Changing an antibody against a Devosia DUF306 protein

Our target was a DUF306 domain-containing protein from an unclassified Devosia.

Target sequence: MSLRSLPLVCLLAIATASPAFAGGSLLYGNWALEELRDGVVTPGVRTTLQVEPDGRASGSGGCNSFGGGVTINDNALQFTDIAWTEMACEPATMAQEASFFAVLAATVKFHAEPGVLVLIDSAGSKLATLRAL

Starting antibody, with heavy and light chains each numbered sequentially: VH: DVQLQESGPSLVKPSQTLSLTCSVTGDSISRKYWSWIRKFPGNRLEYMGYVDYDGDTFYNPSLKSRISITRDTSKNQYYLDLNSVTTEDTATYYCANHNFYYWGQGTLVTVSA VL: DIVLTQSPATLSVTPGNSVSLSCRASQSGLLAIHWYQQKSHESPRLLIKYNAFLMSGIPSRFSGSGSGTDFTLSINSVETEDFGMYFCQQMDGYLFTFGGGTKLEIK

Co-folded model of the target and the binder:
Amino acid sequence: MSLRSLPLVCLLAIATASPAFAGGSLLYGNWALEELRDGVVTPGVRTTLQVEPDGRASGSGGCNSFGGGVTINDNALQFTDIAWTEMACEPATMAQEASFFAVLAATVKFHAEPGVLVLIDSAGSKLATLRAL
Amino acid sequence: DVQLQESGPSLVKPSQTLSLTCSVTGDSISRKYWSWIRKFPGNRLEYMGYVDYDGDTFYNPSLKSRISITRDTSKNQYYLDLNSVTTEDTATYYCANHNFYYWGQGTLVTVSA
Amino acid sequence: DIVLTQSPATLSVTPGNSVSLSCRASQSGLLAIHWYQQKSHESPRLLIKYNAFLMSGIPSRFSGSGSGTDFTLSINSVETEDFGMYFCQQMDGYLFTFGGGTKLEIK
């Protein structure tokens, strides 16, 4: 007798099995850019992404709105046919926007948890972290 | 559609100021960035700088002591002044909009004694 | 400063064959490479933005790819209208930097 002697390793292994859930349902919603691997997120510059269950993607790069499609298969994610407006804004805003649009182009996978979306490149490295709106 | 056109002298003597005008149609220069780029003999492109919608400027550090980019919103024109030119400033000069989708035809400026 | 190195400097090709043009960045972490074509006596023409997004009106035989420090412009089945100079470009803060160019010429 003694449930206190249950193997802690088994419980920890179950708790760390989060990669088994890469479901598209957590992907869908409205997201704000929080962090870029290869760029600066400037205070006051708001970059957003909306992903819809019907395969549409839209948002703002910081200055320009954008729209297009997204292909989703399990944890695979590819943005397609992205088009954007051609407005000009502050240089720091334009730099963040350019970095974000490059993130969209390089994305091949995602990881989603409640409130957090991570976009991932072909090497398995984080490109960006977004937070739920 | 947006159109840009460079105008100015094709020959400038060493130590003088190179002055060019970019005339813009189809868009207002008061709401966007407007750039100057040059192409040297041998096909090397160099970004020179911009003037933005507030009249603020950015200059390539290699040119910062010699370059001035200004605008006249009433004429929808912006200007390049490059001081103290040498033969190394011989190039084709282009104006372009902020996203480089629209370029002027370019104007060759030769710096020669 | 980030230096963009394009290779080869000149690429000779027979129309109908496919080519790849290289752009290598001196520092890793670049995500936004743009590609331009410039034909003789013309101004530069934007082909691809943000590594891979083809501009409207550009033929689908053009494509872009790459990551890290190595970026590629590919032309599948080169046509005679494709000969000319090709430049890569990136933005580092407020400074735009161009590669040295690749000349695509008829073999």

However plausible they sound, the structures and binding effects here were all computed, not measured.

We began with glycine in place of light Leu31 and tyrosine in place of light Phe96. With these in place, predicted binding was far stronger than at the start. The leucine had grazed target Ala102, whereas the glycine lay near Ala95, Ala98 and Ser99 on a target helix. The antibody shifted, bringing light Ala32 against Ala98 and light Tyr50 against Ala102, while some heavy-chain contacts fell away. Position 96 made no steady contact either way. Shedding a side chain may have let the helix come closer, though this pair could not separate the effects. Both changes entered the current lead.

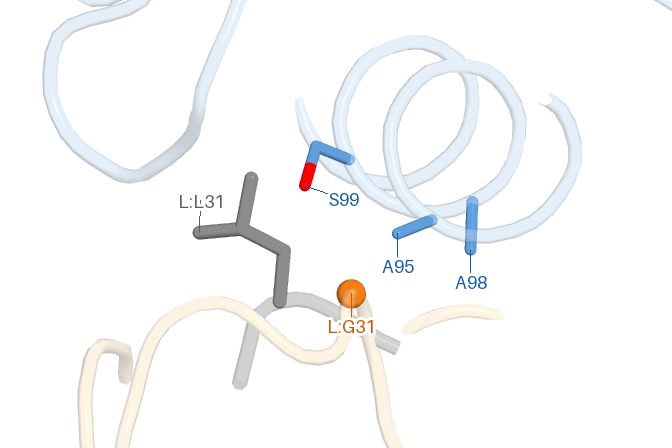
Glycine in place of light Leu31 near target Ala95, Ala98 and Ser99, with old side chains gray, new ones orange and target residues blue. Dashes in these pictures mark polar contacts in a single prediction; the description keeps to bonds found in a majority of the models.

Serine in place of light Gly31, with histidine in place of light Tyr50, yielded a far looser predicted binder. The tyrosine had rested on target Trp84, Ala98, Phe101 and Ala102, a largely nonpolar patch that a smaller, more polar ring might cover poorly. But the variant could not be placed reliably, and either change could have been responsible.

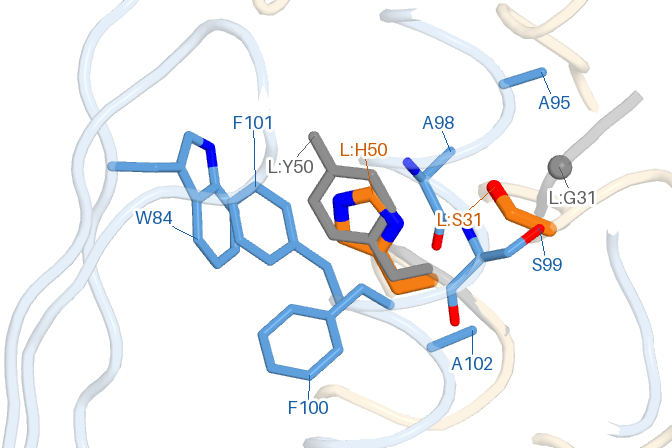
Histidine in place of light Tyr50 and serine in place of light Gly31, overlaid on the lead's pose near target Trp84, Ala98 and Phe101.

The outcome of aspartate in place of heavy Lys32 was a large loss of predicted binding. The lysine had only brushed target Glu86. The aspartate made no steady contact, and light Asn51 lost its hold on target Ala102. Putting a negative charge near a glutamate was a plausible cause.

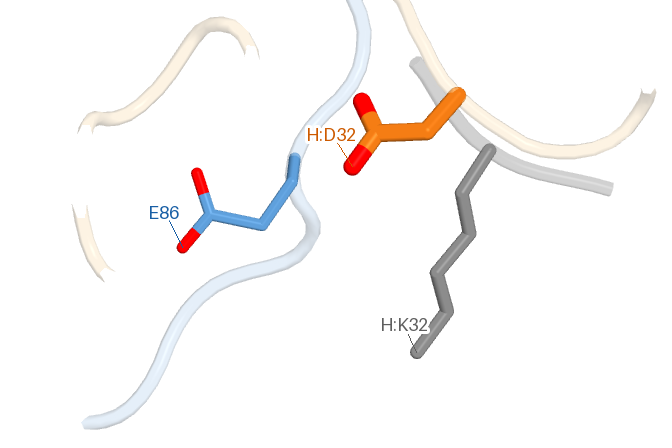
Aspartate in place of heavy Lys32, with target Glu86.

With tryptophan in place of heavy Tyr33 and valine in place of light Phe53, modelled binding was much weaker. The tyrosine had touched target Met87 and hydrogen-bonded to the Ala88 backbone, while the phenylalanine had covered Ile82, Trp84, Leu104 and Ala105. Now the antibody sat differently, with the tryptophan against target Glu35, Arg37 and Lys126, and the valine on Pro91 and Ala92. Added bulk at one site, lost coverage at the other, or both may have undone the original fit.

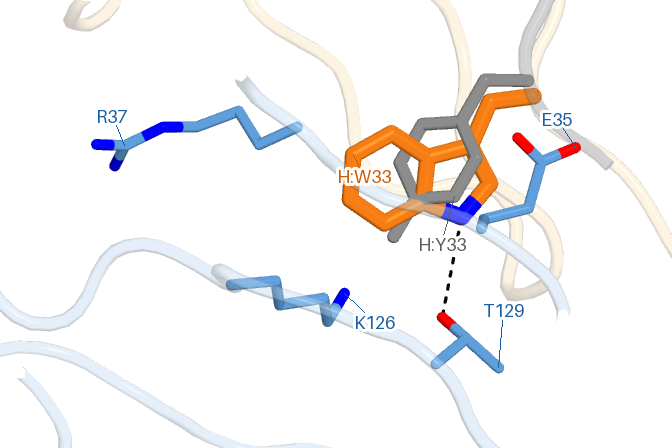
Tryptophan in place of heavy Tyr33 near target Glu35, Arg37, Lys126 and Thr129, with the earlier binder overlaid on the new pose.

Lysine in place of heavy Asn99, with arginine in place of heavy Tyr101, gave a tighter predicted binder. The asparagine had hydrogen-bonded to target Glu86; the lysine lay against it without that bond, and heavy His98 lost contact with it. Position 101 touched nothing steadily, before or after. Extra positive charge near an acidic loop may have helped, though neither change was tested alone. We carried both forward.

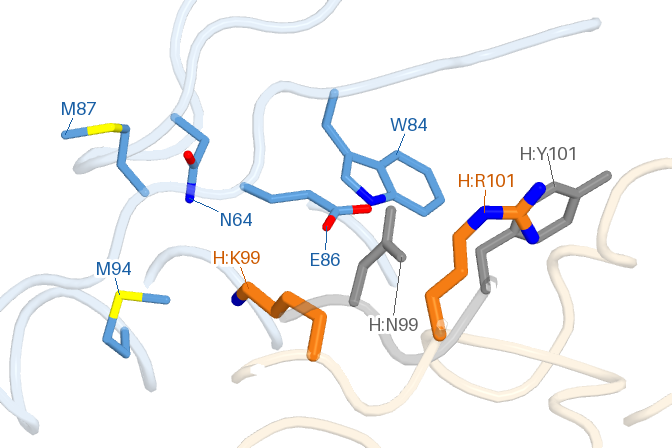
Lysine in place of heavy Asn99 and arginine in place of heavy Tyr101, with target Trp84, Glu86 and Met87.

The result of phenylalanine in place of heavy Tyr33 and arginine in place of light Tyr50 was a steep drop in computed binding. No dependable pose emerged. The first change removed only a hydroxyl from a residue resting on target Ala88, while the second put a charge where a ring had covered the nonpolar patch. Chemistry made the arginine the likelier cause, without proving it.

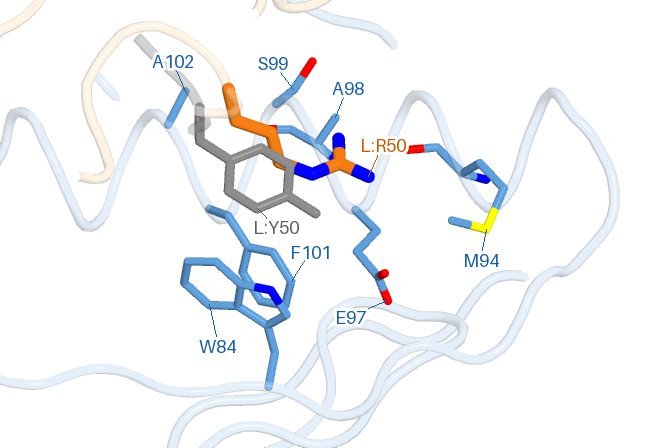
Arginine in place of light Tyr50, overlaid on the lead's pose near target Trp84, Ala98, Phe101 and Ala102.

With asparagine in place of light Tyr50, binding was predicted to be far weaker than for the current lead. Again the pose was uncertain, but this time a single change was responsible. A short polar amide presumably could not replace a broad ring spanning target Trp84, Ala98, Phe101 and Ala102.

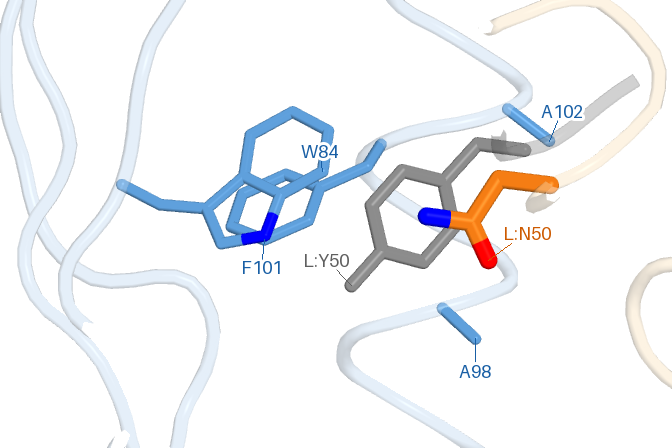
Asparagine in place of light Tyr50, with target Trp84, Ala98, Phe101 and Ala102.

Leucine in place of light Gly31, restoring the starting residue, produced a much looser binder in the prediction. The leucine again grazed target Ala102, and the antibody shifted. Heavy Tyr33 and Tyr53 gained hydrogen bonds, but light Ala32, Tyr50 and Met91 lost contacts with target Ala98, Ala102 and Met94, respectively. So the glycine mattered in its own right, probably by leaving room for the helix.

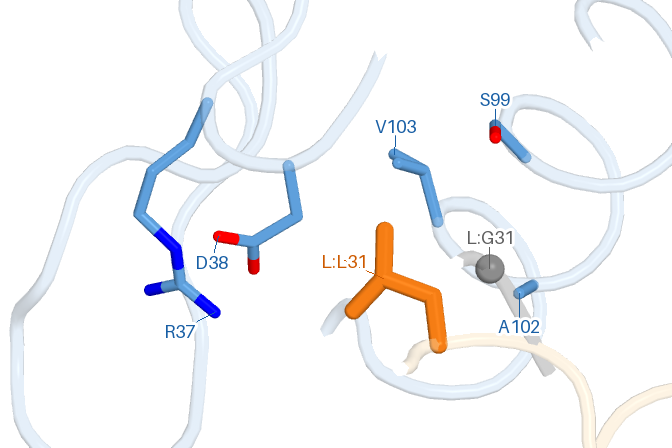
Leucine in place of light Gly31 near target Ser99, Ala102 and Val103, with the earlier binder overlaid on the new pose.

The outcome of methionine in place of heavy Tyr33 and leucine in place of light Tyr94 was no real change in predicted binding. The methionine kept contact with target Ala88 and added Met87. The leucine gave up the tyrosine's contact with Pro91 and merely skimmed Ala88 and Cys89. A gain may have offset a loss, or both changes may have been neutral. We kept the current lead.

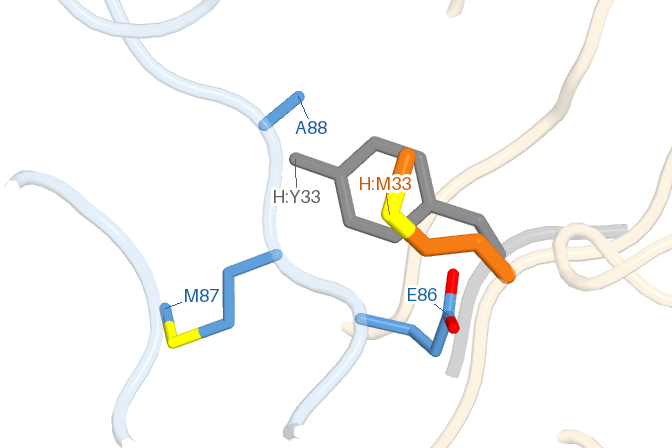
Methionine in place of heavy Tyr33 near target Glu86, Met87 and Ala88, with the earlier binder overlaid on the new pose.

With methionine in place of light Gly31 and asparagine in place of light Tyr94, expected binding fell sharply. The methionine pressed on target Ala95 and Ala98, which glycine had only approached, and the asparagine still met Pro91. Light Met91, however, lost target Met94. Crowding at the helix was one reading, though the lost ring could also have contributed.

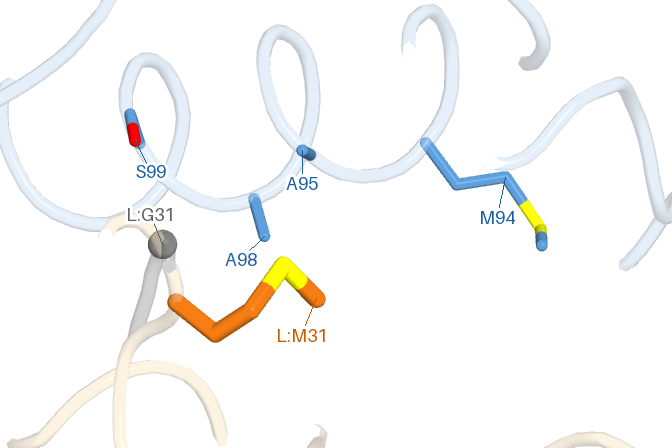
Methionine in place of light Gly31, with target Met94, Ala95, Ala98 and Ser99.

Isoleucine in place of light Leu30, again with asparagine in place of light Tyr94, yielded a looser predicted binder. Neither residue at position 30 made steady contact, and here the asparagine lost target Pro91. Aromatic rings sit well against proline, so that loss was the more visible explanation, although it was not isolated.

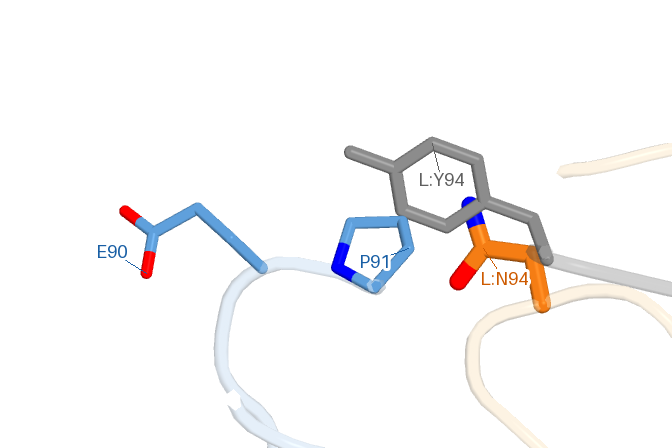
Asparagine in place of light Tyr94, with target Glu90 and Pro91.

The effect of valine in place of heavy Tyr33 was a gain in predicted binding. Where the tyrosine had rested on target Ala88, the valine only skimmed Glu86 and Ala88, but heavy Tyr53 gained a hydrogen bond to the Ala88 backbone. The smaller side chain may have let the target loop settle against its neighbor. This variant became the current lead.

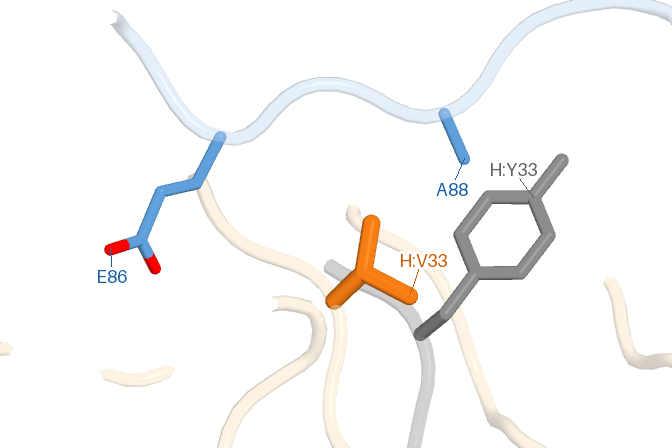
Valine in place of heavy Tyr33, with target Glu86 and Ala88.

With tyrosine in place of heavy Asn97 and threonine in place of light Gly31, computed binding was far weaker. The asparagine's hydrogen bond to target Glu86 disappeared, the tyrosine found no steady partner, and heavy His98 lost target Ala88. The threonine grazed only Ser99 of the three helix residues near the glycine. Either the missing bond or bulk beside the helix could have done the damage.

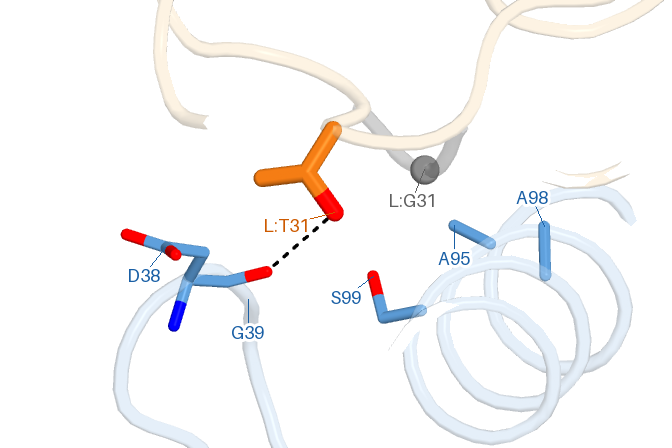
Threonine in place of light Gly31, with target Ala95, Ala98 and Ser99.

Histidine in place of heavy Arg31 yielded a binder predicted to be about equivalent to the current lead. Neither side chain touched the target steadily, which probably explained the indifference. We retained the arginine.

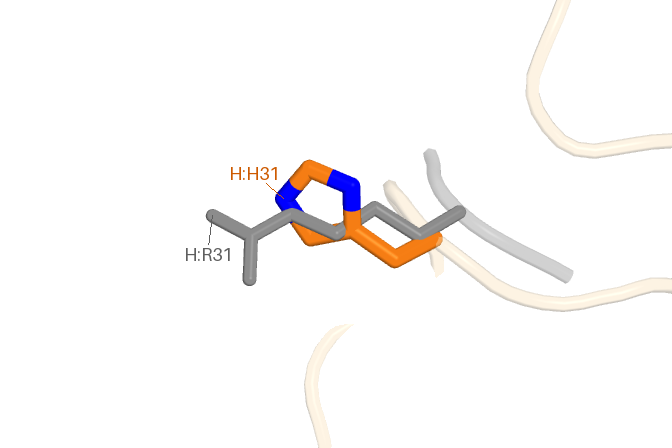
Histidine in place of heavy Arg31, with no target residue close enough to draw.

The outcome of glycine in place of heavy Asn97 and leucine in place of light Tyr50 was a large predicted loss of binding. No reliable pose was found. Glycine had no side chain to bond with target Glu86, and leucine, though nonpolar, lacked the ring that had covered Trp84 and Phe101. We could not apportion the loss between them.

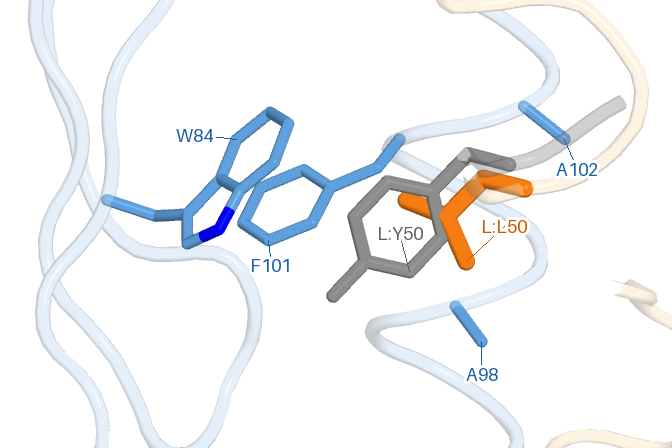
Leucine in place of light Tyr50, overlaid on the lead's pose near target Trp84, Ala98, Phe101 and Ala102.

The best design overall therefore carried light Gly31 and Tyr96 with heavy Val33, Lys99 and Arg101. It was predicted to bind far better than the start, with a confidently modelled interface.

Final sequence: VH: DVQLQESGPSLVKPSQTLSLTCSVTGDSISRKVWSWIRKFPGNRLEYMGYVDYDGDTFYNPSLKSRISITRDTSKNQYYLDLNSVTTEDTATYYCANHKFRYWGQGTLVTVSA VL: DIVLTQSPATLSVTPGNSVSLSCRASQSGLGAIHWYQQKSHESPRLLIKYNAFLMSGIPSRFSGSGSGTDFTLSINSVETEDFGMYFCQQMDGYLYTFGGGTKLEIK

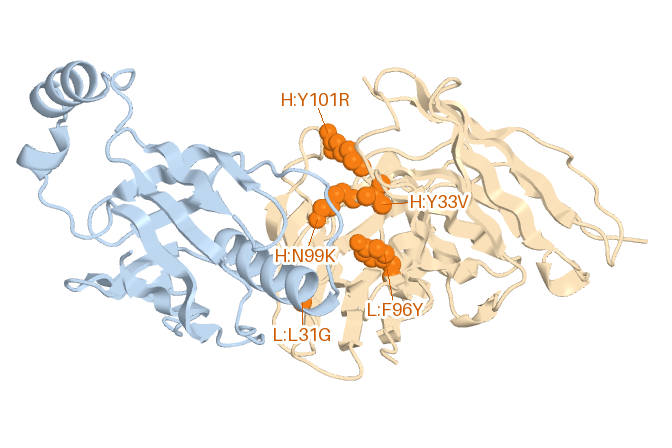
The whole final complex, with the target pale blue, the binder pale orange and side chains differing from the start as orange spheres.

So what did this target want? The predictions favored aromatic cover for its nonpolar face, with light Tyr50 on Trp84, Ala98, Phe101 and Ala102, and light Phe53 on Ile82, Trp84, Leu104 and Ala105, though only Tyr50 was changed alone. Beside the target helix they favored glycine at light position 31, with light Ala32 on Ala98 and light Met91 on Met94. Light Tyr94 met target Pro91 and hydrogen-bonded to Glu90, although its ring was not shown to be essential.

Around the target's acidic loop, the predictions favored polar and positive partners. Heavy Asn97 hydrogen-bonded to Glu86, and heavy Lys99 lay on Trp84 and Glu86 while forming a salt bridge with Glu97. A compact valine at heavy position 33 accompanied the bond from heavy Tyr53 to the Ala88 backbone. The predictions argued against replacing light Tyr50, adding bulk at light position 31, or placing a negative charge near target Glu86.